# Side-chain replacements in a minibinder against a spermine/spermidine N-acetyltransferase

The binder covered a broad surface of spermine/spermidine N-acetyltransferase from Bacteroidota. One part was helical and rich in aromatic side chains, while the other was formed by strands and a loop bearing several acidic residues. The starting minibinder had 64 residues in three helices, all of which reached the target.

Target sequence: MIRIEEARFDQVPAMRQVAIASYTDTFADSNTPENLQAFFESTYNQPQLEREFYEAGSKLFLALDESDVVGFVRLRLSNEVASYLGNNTIELQRLYVLTSAQGKSIGKRLMEKALDYAITQQVEWIWLGVWEKNYKAQQFYARYGFERFSEHTFWMGDDPQVDWLLRKKL

Starting binder sequence: MTQYEKNLRFARFAFEQFKFLYRPEEHGGEEGVYELAREMKEFLREKFSPEIGDLFMEAYEKNR

Structure prediction before any mutation:
């Protein structure tokens, strides 16, 4: 049975493993598991996640399959898109589900919890960024009423990296 | 995606994690963070590829 619960601090190590597994799947085509592990030990370490856990205005919900963390969602209050949406917004920053746990509607359950939480925060908009070529994620978000309102270009030298910015009125 | 596009995406991801992890007020100011960026560049060049390390450093230089 899948449960959705607010995260506890002692669950941060399990959340780290879920995130690492998700990133490893994302970057596996061009990188070895050993090199990715070394990278994550230095850059996605427990102190970083502990800092994120205690960040003011943030909220974490876990998906549990019995005692196992199989996914999580992170939201944070944000003024990053104030020029587009005003100062009354919340960002859906992360939504991760273990590949081994897919097919159990965990992404749906986490998204529904995130939207319910956002409503309790009395914000006008929930928003997120998604890579322009991540078609699967774009389709998932569209099912929940997210719509493209802008884009962000991050320049890697002369190469533009484009993320779509999506919003949903609450 | 091409291999270059994959490397670009990973290098951007690496820079975003680096920026969040290493803040000037906690790591010796801008000069301290620069030294850490150089170390991360060499780590990425050695463990991943010269292209990934160089792309990481270009992102750092442009966005610091």
């Amino acid at each position: 049975m899948i449960r959705i619960e607010e995260a506890r601090f002692d669950q941060v190590p399990a959340m780290r493993q879920v995130a690492i597994a998700s990133y490893t799947d994302t970057f596996a085509d061009s990188n070895t598991p050993e090199n990715l592990q070394a990278f994550f030990e230095s850059t996605y370490n427990q102190p970083q996640l502990e800092r994120e856990f205690y960040e003011a205005g943030s909220k974490l919900f876990l998906a549990l399959d019995e005692s196992d963390v199989v996914g999580f969602v992170r939201l944070r209050l944000s003024n990053e898109v104030a020029s587009y949406l005003g100062n009354n917004t919340i960002e859906l920053q992360r939504l991760y589900v273990l590949t081994s746990a897919q097919g159990k509607s965990i992404g749906k359950r986490l998204m529904e919890k995130a939207l319910d939480y956002a409503i309790t925060q009395q914000v006008e908009w929930i928003w997120l960024g998604v890579w322009e070529k991540n078609y699967k994620a774009q389709q998932f978000y569209a099912r929940y009423g997210f719509e493209r309102f802008s884009e962000h270009t991050f320049w890697m030298g002369d190469d533009p990296q484009v993320d779509w910015l999506l919003r949903k009125k609450l | 995606m091409t291999q270059y596009e994959k490397n670009l995406r990973f290098a951007r991801f690496a820079f975003e994690q680096f920026k969040f992890l290493y803040r000037p007020e906690e790591h010796g100011g801008e000069e301290g963070v620069y030294e850490l960026a150089r170390e991360m560049k060499e780590f990425l060049r050695e463990k991943f590829s010269p292209e990934i390390g160089d792309l990481f450093m270009e992102a750092y230089e442009k966005n610091r």

All structures and outcomes came from computational prediction, and none was confirmed by experiment. Each candidate was made from, and compared with, the best design so far, called the template. Position numbers in replacements refer to the binder.

## 1. Positions 14 and 47

The first candidate combined A to L at position 14, in helix 1, with K to N at position 47, in helix 2. A14 had rested against target F39, and K47 had formed a backbone hydrogen bond with target N35.

The candidate was a poorer predicted binder, and the starting design remained the template. L14 still met F39, but N47 only grazed N35. Binder F10 and F13 both lost contact with F39, suggesting that the larger leucine crowded its neighbors away from that ring, although the two replacements were not separated.

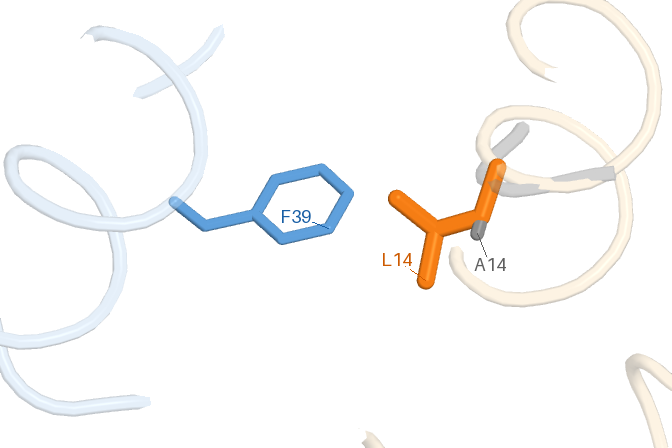
A to L at position 14 beside target F39, with the old side chain in gray, the new one in orange and target residues in blue. Only one of the repeated predictions is pictured each time, with dashes for its possible hydrogen bonds; the text counts only contacts that most of the models share.

## 2. Positions 11 and 47

A to Q at position 11 was paired with K to G at position 47. In helix 1, A11 had made only marginal contact with target M156, while K47 had its hydrogen bond to target N35.

Predicted binding was greatly reduced, and the template was kept. The model could not place the binder reliably, so no new contacts could be assigned. Glutamine may have been too large for its space, or the flexible glycine may have destabilized helix 2.

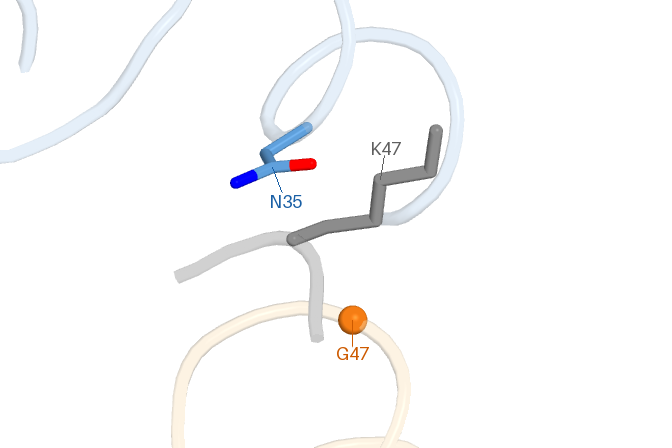
K to G at position 47, shown with target N35.

## 3. Positions 9 and 14

This candidate carried R to M at position 9 and A to R at position 14, both in helix 1. R9 had lain against target W131, and A14 against target F39.

The calculation strongly disfavored the pair, which was discarded. No dependable binding arrangement emerged. Arginine can stack its charged group on a tryptophan ring, an interaction that methionine may not have matched. Alternatively, position 14 may have lacked room for a long side chain, which would also fit the earlier leucine result.

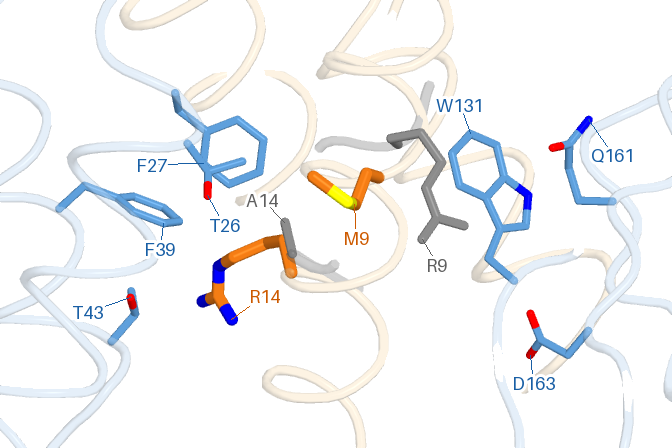
R to M at position 9 and A to R at position 14, with target residues including F27, F39 and W131.

## 4. Positions 12 and 13

Adjacent residues in helix 1 were changed, R to E at position 12 and F to A at position 13. R12 had contacted target F154, M156 and Q161 and formed a salt bridge with D163. F13 had sat among the target's aromatic Y23, F27, F39 and F40.

This design was expected to be a much weaker binder and was dropped. Its position on the target was too uncertain for contacts to be read. Either replacement could have been responsible, since glutamate would face a like charge at D163 and alanine would leave the aromatic pocket largely empty.

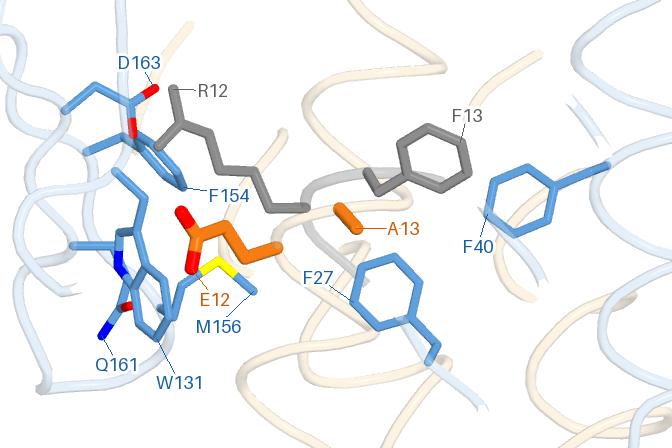
R to E at position 12 and F to A at position 13, with target residues including F27, F40, F154 and D163.

## 5. Positions 4 and 23

Y to F at position 4 was tested with R to K at position 23. Y4, in helix 1, had touched and hydrogen-bonded to target D159. R23, in the following loop, had lain against the similarly charged target R51.

Predicted binding was essentially unchanged, so the template stayed. F4 kept the contact with D159 without the hydrogen bond, and K23 had no consistent partner. Either both interactions mattered little, or losing the bond was offset by relief of the charge repulsion.

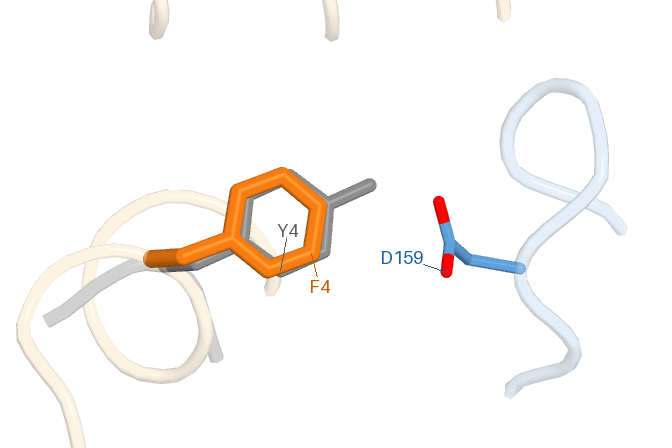
Y to F at position 4, next to target D159.

## 6. Position 20

A single replacement, F to R at position 20, was made near the end of helix 1. The phenylalanine had contacted target Q48 and E52, with a backbone hydrogen bond to R51.

The calculation favored this candidate, and it became the template. R20 formed a salt bridge with target E52, lay against Y44 and made a backbone hydrogen bond with Q48, which binder L21 now also reached. Arginine probably suited this polar edge because it could pair with the glutamate while its long stem covered the tyrosine. The gain came despite the nearby positive charge of target R94.

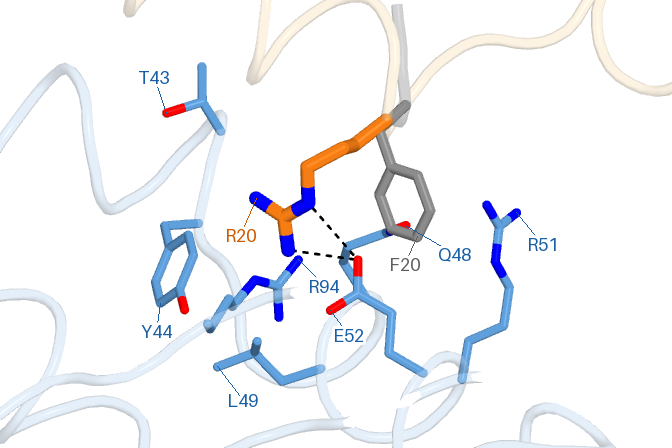
F to R at position 20, with target residues including Y44, Q48, E52 and R94.

## 7. Positions 4 and 55

The next candidate joined Y to R at position 4 with L to K at position 55. Y4 had been hydrogen-bonded to target D159, whereas L55, in helix 3, had only brushed target M156.

Predicted binding improved, and both replacements were carried forward. R4 and K55 each formed a salt bridge with D159. Binder E5 also paired with target K133, while binder L8 lost contact with Q161. Positive charge around the acidic loop was the likely benefit, but the share of each replacement was not established.

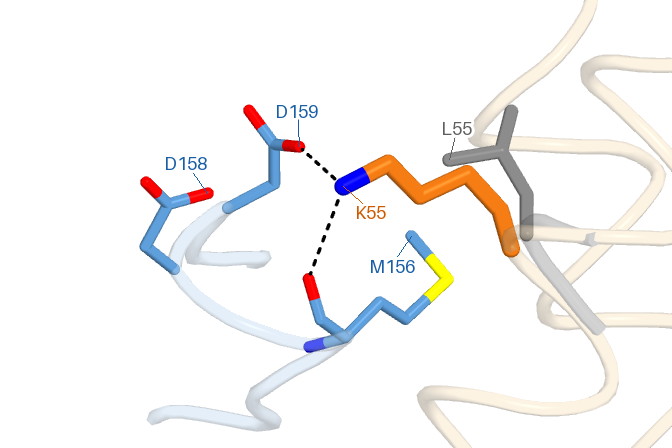
L to K at position 55, near target M156, D158 and D159.

## 8. Position 40

In helix 2, M to F at position 40 was tested alone. In the template, the methionine had only skimmed target F39 and T43.

The calculation rated the candidate about equal to the template, and methionine was retained. F40 made fuller contact with both target residues. The contacts did not explain why this brought no predicted gain.

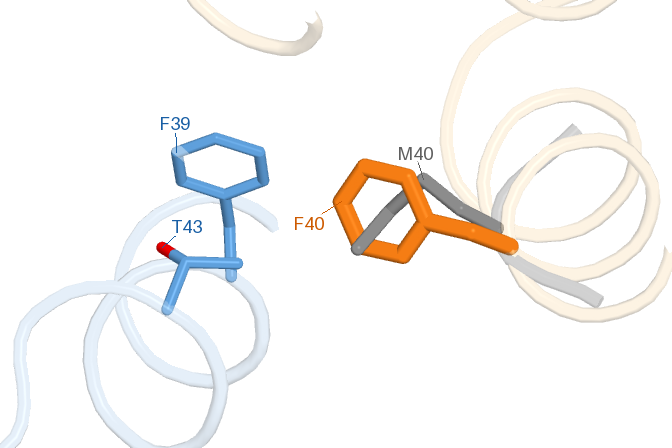
M to F at position 40, beside target F39 and T43.

## 9. Positions 48 and 62

F to V at position 48 was combined with K to H at position 62. F48, in helix 2, had covered target N31, N35, L36 and F39. K62, in helix 3, had rested on target W155.

The resulting design was expected to be a weaker binder and was not adopted. H62 preserved the contact with W155, but V48 lost L36 and F39 and scarcely reached N31 and N35. The smaller side chain at position 48 was therefore the likelier cause, though an effect of the histidine could not be excluded.

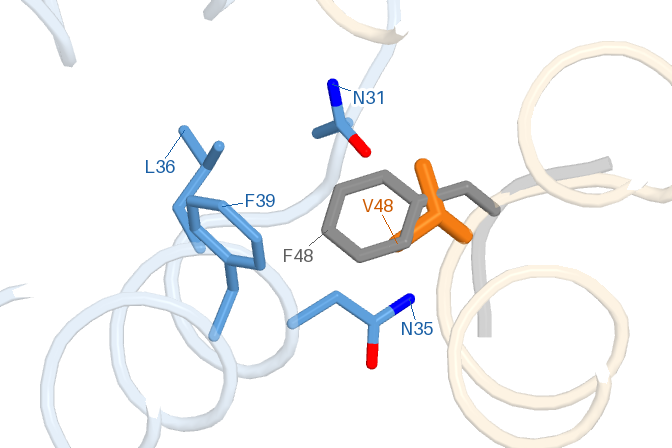
F to V at position 48, with target N31, N35, L36 and F39.

## 10. Positions 47 and 48

Neighbors in helix 2 were replaced, K to N at position 47 and F to I at position 48. K47 had touched target N35 and made a backbone hydrogen bond with it, and F48 had spanned target N31, N35, L36 and F39.

The calculation disfavored this combination, leaving the template in place. N47 still touched and hydrogen-bonded to N35, whereas I48 had only faint contact with target S30 and N31. Helix 1 gained hydrogen bonds to target D29 and S30, but binder L8 and R12 lost M156 and binder L44 lost F39. Like valine, isoleucine appeared too short to cover the hydrophobic patch, although neither was tested alone.

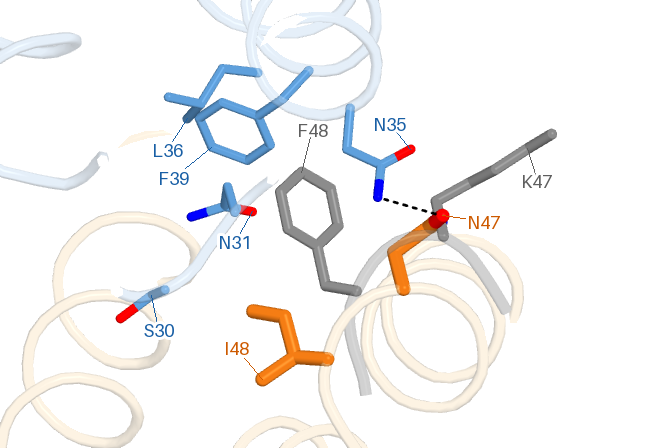
F to I at position 48 and K to N at position 47, with target S30, N31, N35, L36 and F39.

## 11. Position 10

This candidate differed only by F to V at position 10. The phenylalanine had projected from helix 1 onto target F27, L36 and F39.

Predicted binding was reduced, and F10 was kept. V10 reached only F27. Binder Q17 also shifted from target F39 to T43 and Y44, and binder F48 lost N35. The large ring probably bridged hydrophobic residues that valine could not span.

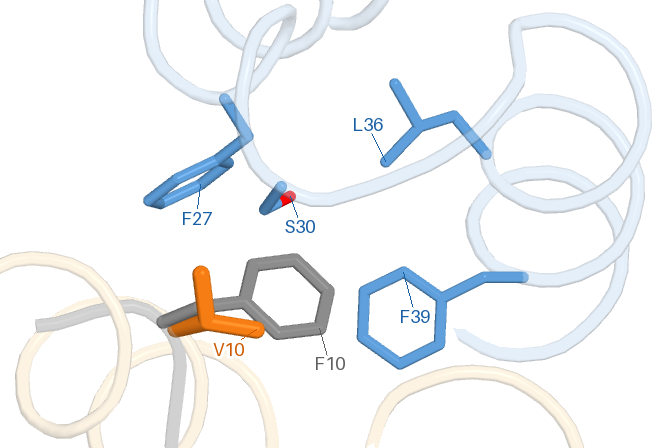
F to V at position 10, with target F27, S30, L36 and F39.

## 12. Positions 6 and 17

Helix 1 received K to H at position 6 and Q to I at position 17. In the template, K6 had formed a salt bridge with target D29, and Q17 had touched target F39.

This was a better predicted binder, and it became the new template. H6 gave up the salt bridge and rested against target S30. I17 nestled among target Y23, F39 and Y44, and binder R20 gained hydrogen bonds to both tyrosines and closer contact with E52. A nonpolar side chain plausibly suited these aromatic surroundings better than glutamine, but the histidine's contribution was not isolated.

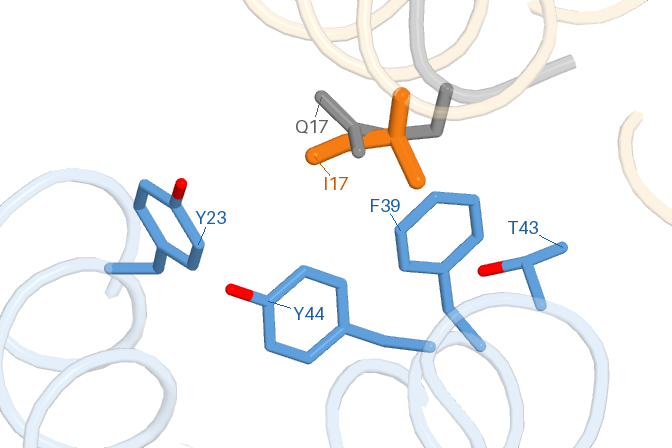
Q to I at position 17, with target Y23, F39, T43 and Y44.

## 13. Positions 21 and 43

L to I at position 21 accompanied F to K at position 43. L21, in helix 1, had contacted target Y44, Q48 and L49, while F43, in helix 2, had covered target A38 and F39.

The candidate was a far poorer predicted binder and was set aside. I21 touched target T43 and Q48 but no longer Y44 or L49, and K43 traded the nonpolar contacts for a hydrogen bond to target S42. Binder F13 and I17 both lost F39, and I17 also lost Y23. Isoleucine's different branching, the loss of the ring at position 43, or both may have unsettled the central packing.

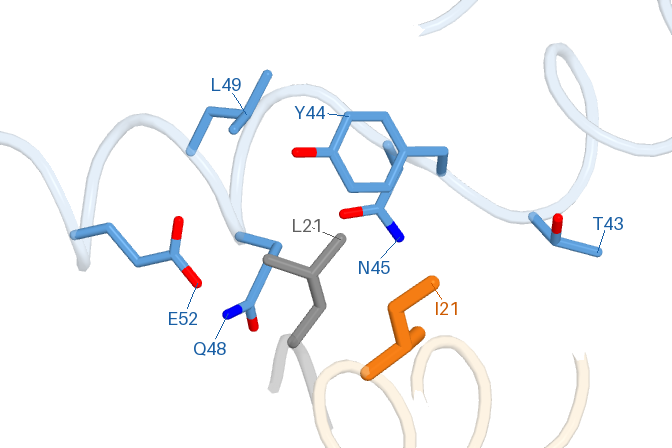
L to I at position 21, with target residues including T43, Y44, Q48 and L49.

## 14. Positions 13 and 40

F to L at position 13 was paired with M to T at position 40. F13 had occupied the pocket of target Y23, F27, F39 and F40, and binder M40 had touched target T43.

Predicted binding was sharply reduced, and neither replacement was retained. L13 kept its other aromatic partners but lost F39, and T40 made only a glancing contact with F39. Binder I17 slipped from Y23 and F39 toward target F40 and T43, and binder R20 lost its hydrogen bond to Y23. Together with the earlier alanine result, this suggested that the pocket needed a full aromatic ring, although both candidates carried a second replacement.

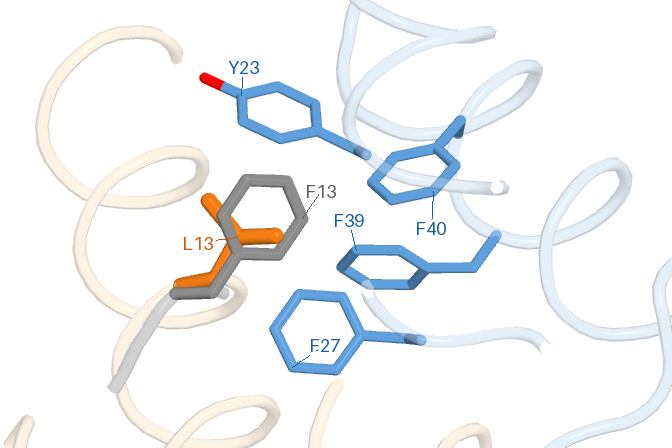
F to L at position 13, with target Y23, F27, F39 and F40.

## 15. Positions 17 and 43

This candidate combined I to E at position 17 with F to Y at position 43. I17 had sat among target Y23, F39 and Y44, and F43 had lain on target A38 and F39.

It was heavily disfavored by the calculation, and the template stood. E17 retained only slight contact with target T43 and Y44, and Y43 only slight contact with A38 and F39. Binder R20 lost its hydrogen bonds to both target tyrosines. Placing a carboxylate among aromatic rings was probably costly, and the added hydroxyl at position 43 may also have disturbed the fit.

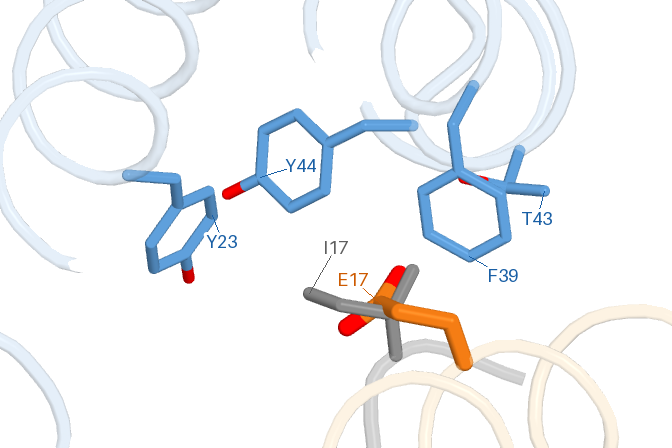
I to E at position 17, with target Y23, F39, T43 and Y44.

## 16. Position 12

R to Q at position 12 was tested on its own. The arginine had lain across target F154, M156 and Q161 while forming a salt bridge with D163.

The design was expected to be a weaker binder, so R12 was kept. Q12 preserved the contacts with F154, M156 and Q161 but lost the salt bridge, and binder R20 lost its hydrogen bond to target Y23. The positive charge thus appeared to matter, consistent with the earlier glutamate candidate.

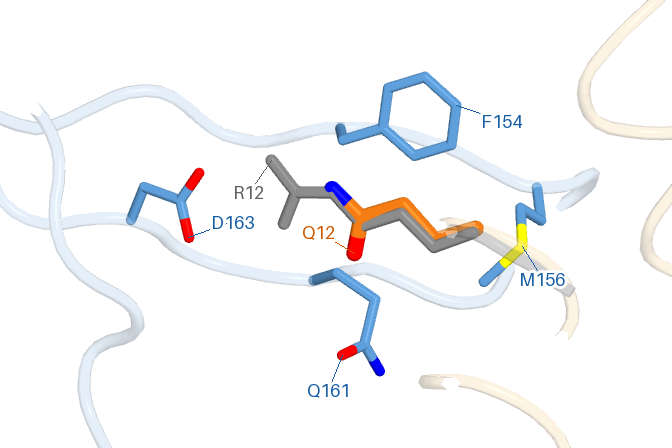
R to Q at position 12, with target F154, M156, Q161 and D163.

## The resulting design

The best design overall was candidate 12, a far better predicted binder than the start, with a confidently modelled interface. It carried Y to R at position 4, K to H at position 6, Q to I at position 17, F to R at position 20 and L to K at position 55.

Final binder sequence: MTQREHNLRFARFAFEIFKRLYRPEEHGGEEGVYELAREMKEFLREKFSPEIGDKFMEAYEKNR

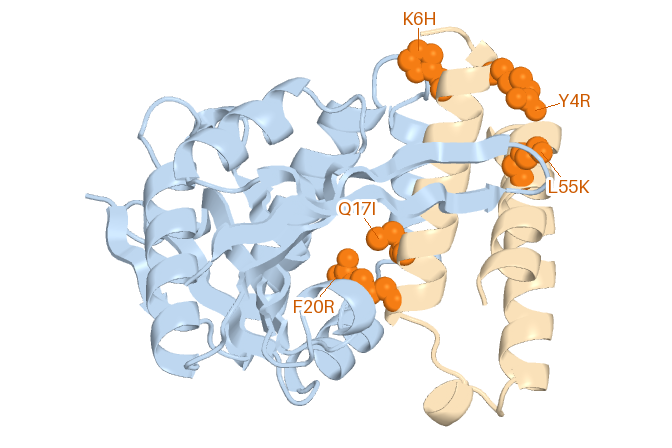
The whole final complex, with the target in pale blue, the binder in pale orange and side chains that differ from the start as orange spheres.

## What the predictions favored on this target

The predictions favored a hydrophobic core around target F39, with phenylalanine at binder positions 10, 13, 43 and 48, isoleucine at 17, leucine at 21 and a small residue at 14. Around that core, they favored positive side chains facing the target's acidic residues: R12 with D163, R20 with E52, and R4 and K55 with D159. Only positions 10, 12 and 20 had their preferences shown by single replacements, and the rest were inferred from pairs.

The calculation disfavored candidates that shrank the core phenylalanines, enlarged position 14, put charged or more polar side chains at 17 or 43, or removed the positive charge at 12. Those that replaced K47 also fared worse, always alongside another change, and added bulk at position 40 brought no predicted benefit.